Researcher: The target is a YdhG-like domain-containing protein from the Terrabacteria group.

Target sequence: MEVTSKDIQAFLMTVEDKRKDDVLTLINMGKRLTKKEPKMWGTMVGFGKVHYRYKTGHEGDMFLFGFANRKQALTLYMSYDINQFDELKGLGTYKTGKGCLYIKKLSDINLDVLEKLIVKATNQLKNSDMITVVE

Starting binder: MTEEEEFAKYFRFYLYLFAEENKKELKKLSDEELRKIARKIVKSDFEGYFDDPDEEFIQEYVEVFMEIVKEL

Predicted starting complex, target first:
């Protein structure tokens, strides 16, 4: 799945006022940390691109780091198991699924810790035998 | 693409990685234990995509997890 910069502008127009600053902060953070421009992956803003191929033969493409503006929270994607990272201890107020990191507002978050978490999680993905960095 | 199709791609990508990294432990578990783990994962990662998934949707993605583990 591929998207363009035009899709990002359309996405930004849909973001409610109370979240616009947080979304722009995440976009700028993703650009700086990945050195890639944001692209839309369905409803998700993604940075970078990896190709995965599992032993089962299942394969596809995915972003390296991404987030979505979901109704309940900003939802960040960077790992298959976000709870493995000690950086969560100093991150602030959040929730986690297995792979998802849910943040209601970035003012609840230590952004320096978030940056360290993103770097560590994305480096883990890059080092997986099943993943090849494409962009 | 629908939100369900998007969730399916997201869920399969991360879940294959999770399952492969925990293969030894997961293969020791009974089907009942695996289904309990799968249900927790689906519900917790689903929270970010949908407001209130019905039981049919949850069970569909539990079966996706079971399929992945069996293929390992």
């Amino acid at each position: 799945m591929e998207v363009t910069s035009k899709d990002i502008q359309a996405f930004l127009m849909t973001v409610e006022d109370k979240r616009k600053d947080d979304v722009l902060t995440l976009i700028n953070m993703g650009k700086r940390l990945t050195k890639k421009e944001p692209k839309m992956w369905g409803t998700m803003v993604g940075f970078g691109k990896v190709h995965y191929r599992y032993k089962t033969g299942h394969e596809g493409d995915m972003f390296l780091f991404g987030f979505a503006n979901r109704k309940q929270a900003l939802t960040l994607y960077m790992s298959y198991d976000i709870n493995q990272f000690d950086e969560l201890k100093g991150l602030g107020t959040y929730k986690t699924g297995k792979g998802c990191l849910y943040i209601k507002k970035l003012s609840d978050i230590n952004l320096d810790v978030l940056e360290k978490l993103i770097v560590k999680a994305t480096n883990q993905l890059k080092n997986s035998d099943m993943i090849t960095v494409v962009e | 693409m629908t939100e369900e199709e998007e969730f399916a791609k997201y869920f399969r990508f991360y879940l294959y990685l999770f399952a492969e990294e925990n293969k030894k432990e997961l293969k020791k578990l009974s089907d009942e234990e695996l289904r309990k783990i799968a249900r927790k994962i689906v519900k917790s990662d689903f929270e970010g995509y949908f407001d209130d998934p019905d039981e049919e949707f949850i069970q569909e993605y539990v079966e996706v997890f079971m399929e992945i583990v069996k293929e390992l």

Modeller: All structures and outcomes here are computed predictions, not measurements.

Researcher: The first design changes the binder's first helix: E to V at position 6 and K to Q at 9. E6 hydrogen-bonds to target T43 and pairs with R70; K9 grazes M62. Gain, loss or no change?

Modeller: A predicted loss, so the start remains the reference. Q9 bonds to the backbone of target D61, but V6 only touches W41. Losing glutamate's polar contacts probably hurts.

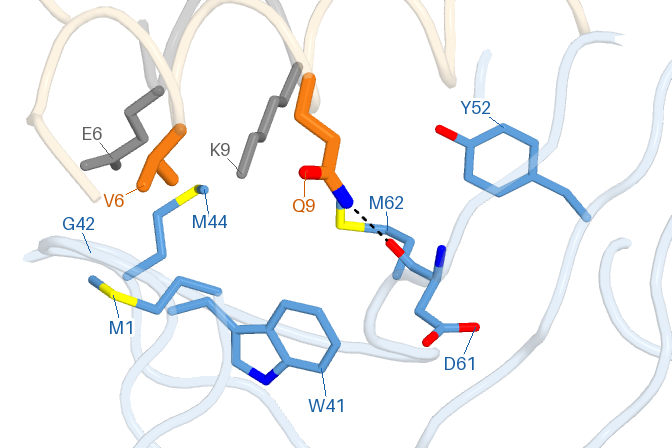
E6V and K9Q near target W41 and D61, with old side chains gray, new ones orange and target residues blue. Only one of the repeated predictions is pictured each time, with dashes for its possible hydrogen bonds; a bond that most other predictions lack is treated as absent in the text.

Researcher: Take E to D at 6, Y to D at 16, E to L at 20 and, in helix two, I to M at 41. Y16 touches target Y54 and H58, E20 pairs with K55, and I41 meets K98. Is binding worse?

Modeller: Yes, predicted to be far worse. The shorter D6 keeps target T43 but loses R70, D16 makes little contact, and L20 cannot form a salt bridge. Any could contribute.

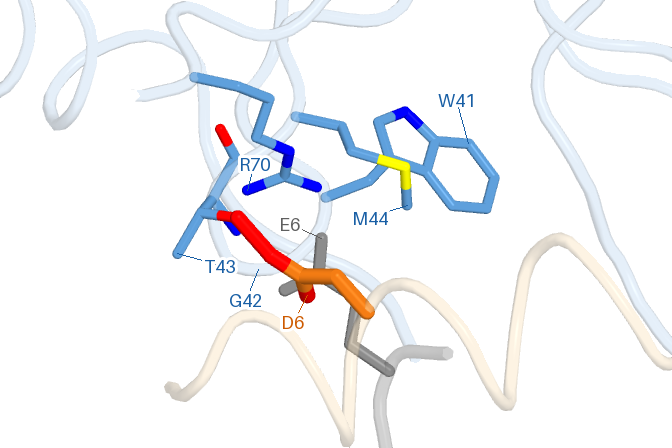
E6D beside target T43 and R70.

Researcher: Should I prioritize E to A at 6, D to R at 45, G to W at 48 and E to Y at 71? In helix two, D45 bonds to the target's K98–C100 backbone, and G48's backbone to R70 and Y102. E71, in helix three, brushes T56.

Modeller: No, predicted binding falls sharply, and no reliable complex emerges. Arginine cannot accept hydrogen bonds as aspartate does, and tryptophan may crowd a close backbone approach.

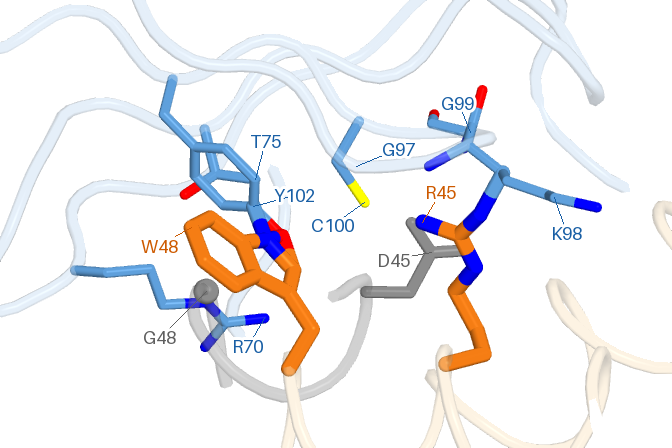
D45R and G48W near target R70, K98 and Y102.

Researcher: Tell me whether L to I at 17, E to P at 20, D to N at 45 and E to D at 71 affect binding. L17 lies against target Y54, Y80, M130 and I131.

Modeller: They seem to: predicted binding weakens greatly, leaving the placement uncertain. Proline may disrupt the helix, and N45 lacks the charge that suits backbone NH groups.

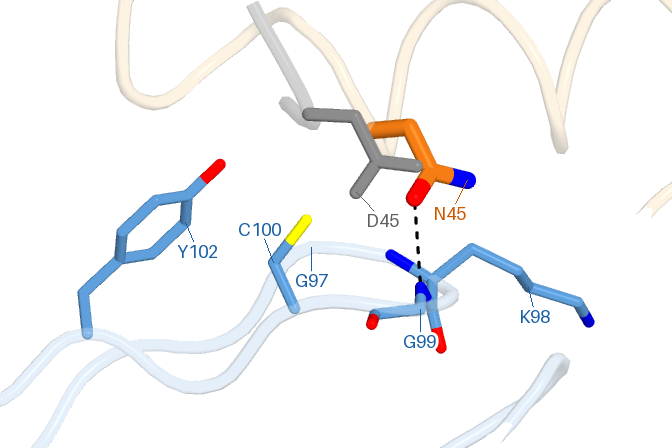
D45N at the target's G97–C100 segment.

Researcher: How's binding affected by E to M at 6 and F to N at 13? F13 rests against target Y52, M62 and I131.

Modeller: Negatively, in the prediction. M6 hardly reaches the target, and N13 keeps Y52 and bonds to D61's backbone but leaves M62 and I131. That greasy patch probably prefers a ring.

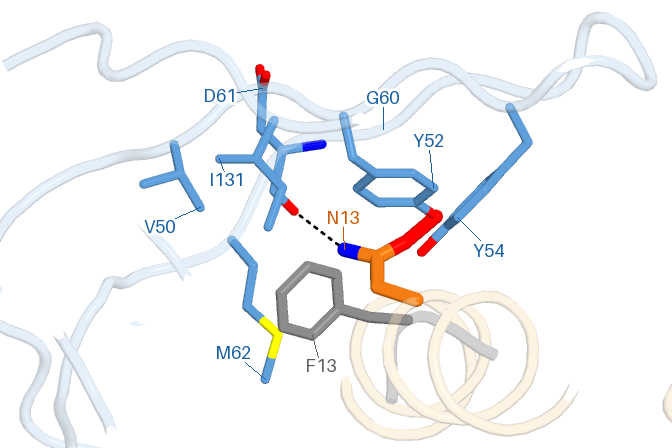
F13N among target Y52, M62 and I131.

Researcher: Consider Y to F at 10, L to I at 17, E to F at 21 and I to L at 41. Y10 touches target Y77 and C100, and E21 touches Y80. Gain or loss?

Modeller: A predicted loss. I17 loses target Y54, and F10 leaves C100 for M44, M62 and F63, while F21 adds S128. The contacts don't single out a cause.

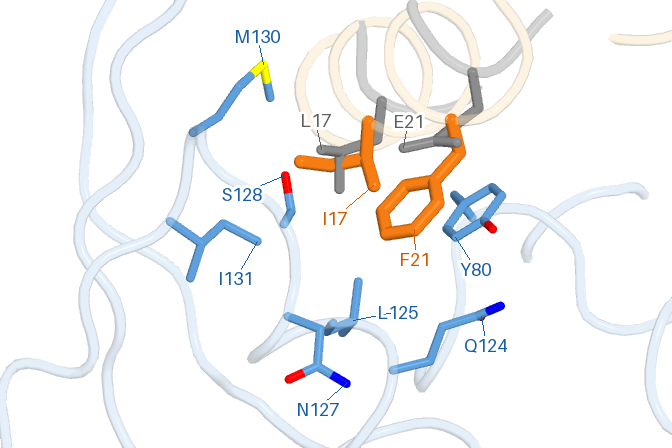
L17I and E21F near target Y80, S128 and M130.

Researcher: Is binding worse with E to L at 6, I to E at 41, D to N at 45 and E to L at 47? E47, in helix two, pairs with target K95.

Modeller: Yes, much worse by prediction, with no dependable arrangement. Removing the carboxylates at 6, 45 and 47 plausibly strips away polar anchors.

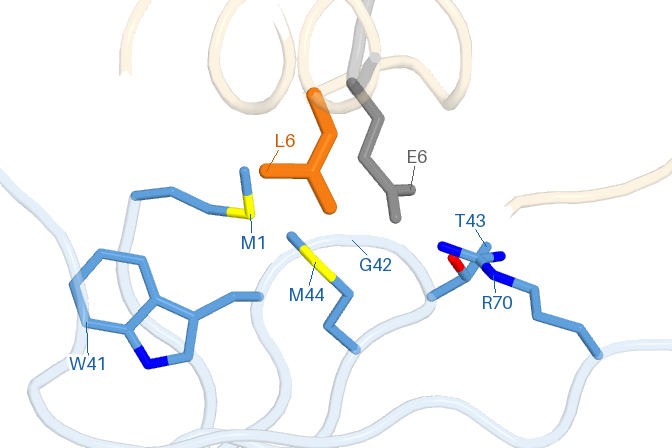
E6L laid onto the earlier design's pose, near target T43 and R70.

Researcher: Should I prioritize Y to D at 10, Y to H at 14, L to E at 17 and E to L at 47? Y14 lies against target Y77, S79 and Y80.

Modeller: No, expected binding drops steeply, and the binder has no clear placement. Acids at 10 and 17 would face largely nonpolar surfaces, where shedding water is probably costly.

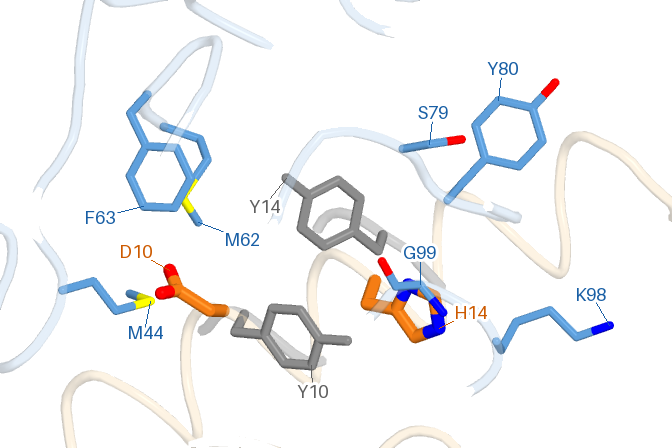
Y14H and Y10D laid onto the earlier design's pose, near target M62 and Y80.

Researcher: Tell me what happens with E to G at 6, F to L at 18, D to N at 45 and E to D at 47. F18 touches target Y80 and K98.

Modeller: Predicted binding weakens greatly, without a trustworthy structure. E6 and D45 are again replaced, and glycine may also loosen the helix.

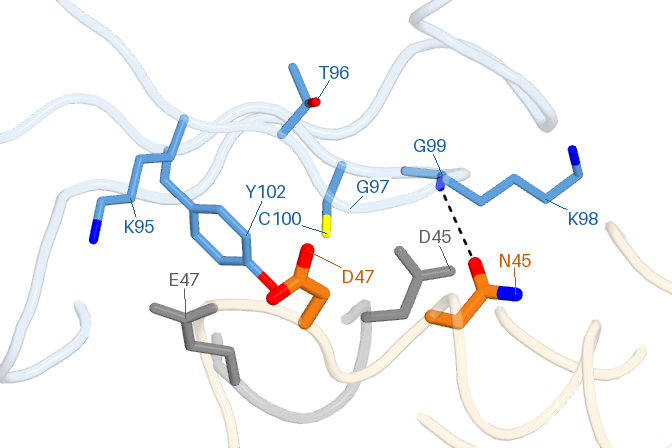
D45N and E47D near target K95 and G97–C100.

Researcher: How's binding affected by K to E at 9, E to F at 21, D to Q at 45 and K to R at 70? Binder K70, in helix three, has no lasting target contact.

Modeller: Negatively, as modelled. E9 gains a bond to target M1 and F21 reaches Q124 and S128, but Q45 loses C100. Glutamine may fit that loop less snugly than aspartate.

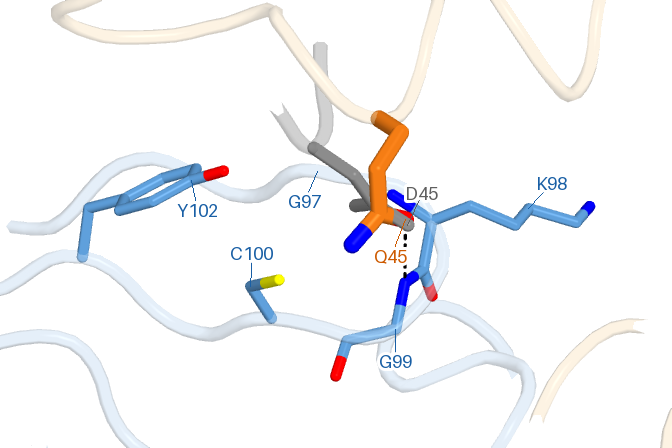
D45Q beside target K98, G99 and C100.

Researcher: Gain, loss or no change from Y to F at 16 and E to Y at 20, which face target Y54 and K55 respectively?

Modeller: Essentially no predicted change, so neither is kept. F16 shifts toward target Y52 and M130, while Y20 trades the K55 salt bridge for a hydrogen bond to D129. Gains and losses may cancel.

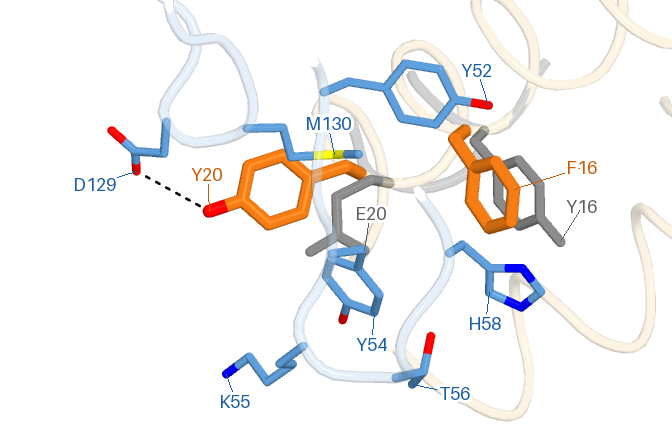
Y16F and E20Y near target Y54, K55 and D129.

Researcher: Is binding worse with E to Y at 20 and, in helix two, Y to F at 49? Y49 hydrogen-bonds to target R70 and touches Y77.

Modeller: No, it is predicted to be far better, and this becomes the reference. Y20 rests on target M130, and F49 on M44 and Y77. Removing the hydroxyl may let ring 49 settle against the nonpolar methionine, though neither substitution appears alone.

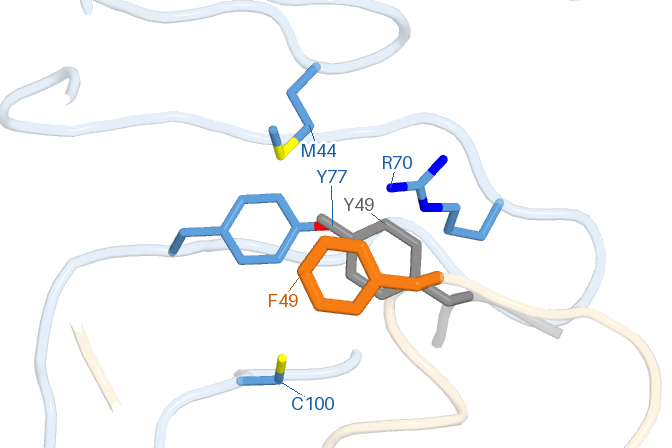
Y49F among target M44, R70 and Y77.

Researcher: Should I prioritize Y to K at 14 and D to E at 45? Y14 now contacts target M62, Y77 through Y80 and L125; D45 still grips K98–C100.

Modeller: No, predicted binding falls a long way. K14 touches only target Y80 and G99, and E45 loses the hydrogen bond to C100. Ring packing and aspartate's shorter reach may both matter.

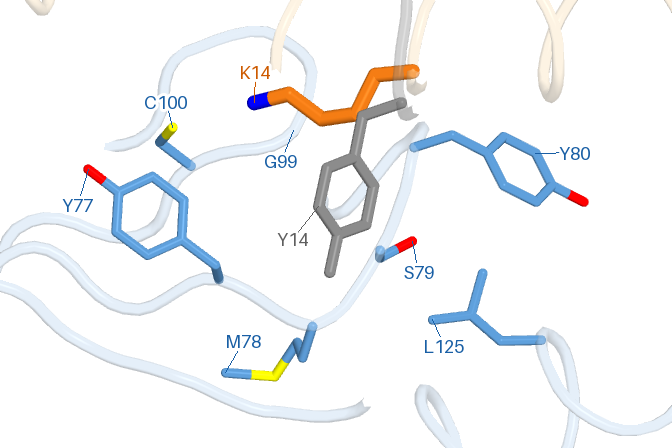
Y14K near target Y77, Y80 and G99.

Researcher: Tell me whether L to F at 15 and Y to S at 16 affect binding. L15 touches target K98, and Y16 touches Y54.

Modeller: They don't appear to in the prediction, so the reference stands. Both new residues keep those partners, suggesting position 16 needs no ring.

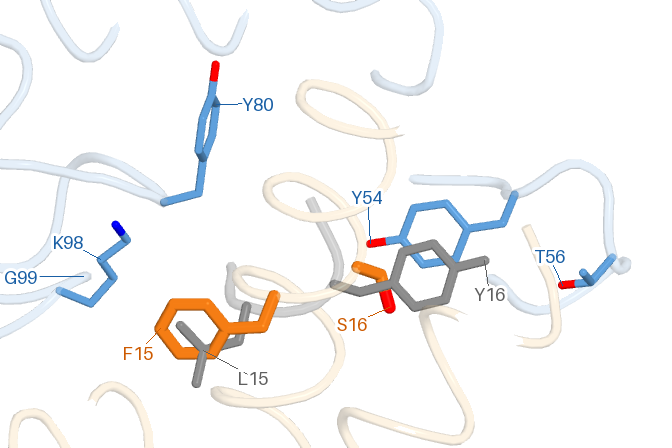
L15F and Y16S near target K98 and Y54.

Researcher: How's binding affected by E to R at 6, Y to R at 14, Y to F at 16 and F to M at 18? E6 still pairs with target R70, and F18 now also touches D81.

Modeller: Very negatively in the prediction, with no credible docking. R6 could repel target R70, and the rings at 14 and 18 that met Y80 are gone.

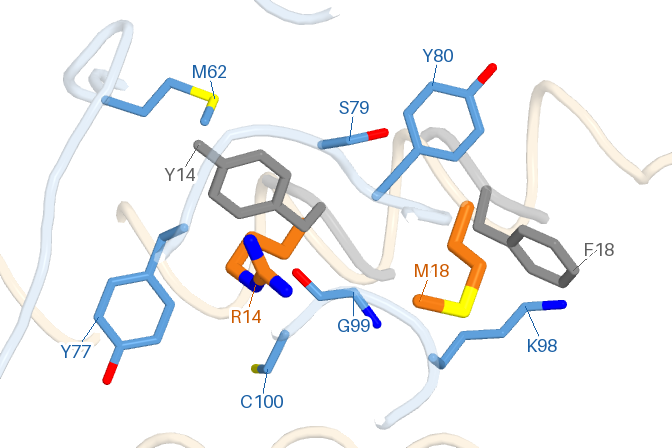
Y14R and F18M near target Y77, Y80 and K98.

Researcher: Take M to L at 1, E to L at 3, K to Y at 9 and Y to D at 16. At the binder's tip, M1 touches target W41 and G42, while E3 has no stable partner. K9 contacts W41, D61 and M62. Gain or loss?

Modeller: A predicted gain, making this the reference. Y9 lies against target M1, D16 keeps Y54, and L1 and L3 only skim the surface. The contacts don't explain the improvement.

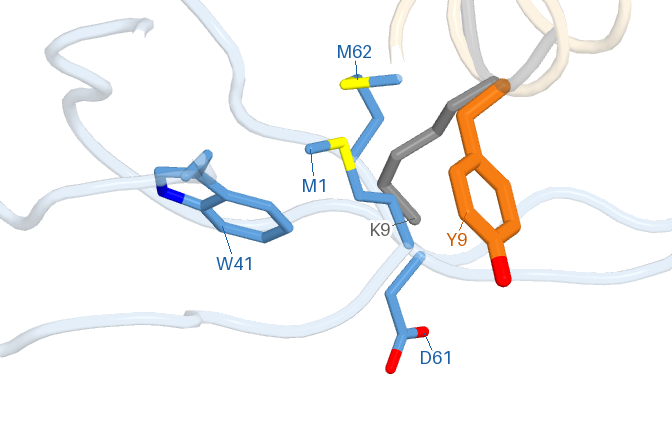
K9Y near target M1, W41 and M62.

Researcher: Is binding worse with L to M at 1, Y to V at 9, Y to F at 10 and D to S at 16? Y10 currently bonds to the backbone of target C100.

Modeller: No, it is predicted to be about equivalent, and the reference stays. F10 loses that bond but still touches target Y77 and C100, V9 meets M62, and binder M1 regains W41. These positions seem fairly tolerant.

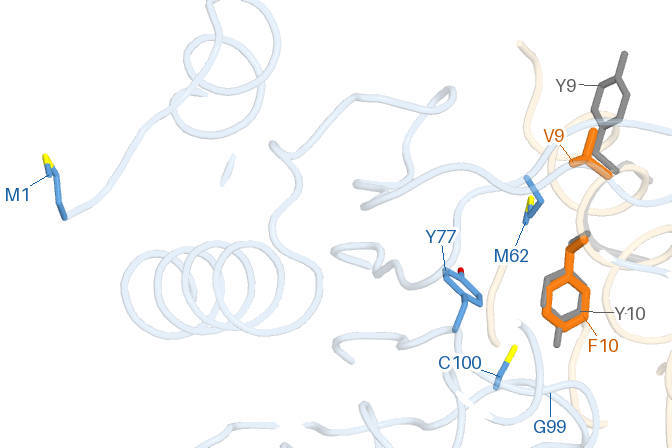
Y10F and Y9V near target M62, Y77 and C100.

Researcher: Which design is best overall?

Modeller: The one carrying L1, L3, Y9, D16, Y20 and F49, predicted to bind far better than the start: LTLEEEFAYYFRFYLDLFAYENKKELKKLSDEELRKIARKIVKSDFEGFFDDPDEEFIQEYVEVFMEIVKEL

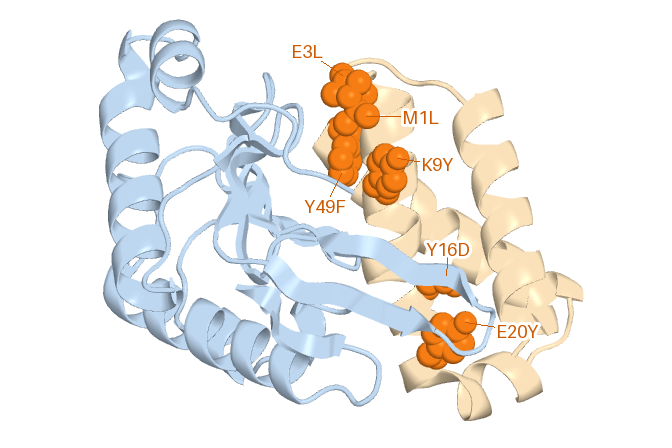
The final complex, with the target pale blue, the binder pale orange and side chains that differ from the start as orange spheres.

Researcher: What does this target want from a binder?

Modeller: The predictions favor glutamate at binder position 6, reaching target T43 and R70, and aspartate at 45, gripping the K98–C100 backbone. Every design replacing either fares worse, even conservatively, though always alongside other substitutions.

They also favor a hydrophobic first-helix face: aromatic rings at 10, 13, 14 and 18, with leucine at 17, covering target Y52, Y54, M62, Y77 and Y80. Phenylalanine at 49 against target M44 and Y77, together with tyrosine at 20 against M130, gives the largest predicted gain. Positions 1, 9, 15 and 16 look more permissive.

The predictions argue against charges at 10, 14 and 17, and probably against bulk at 48 or proline within the first helix.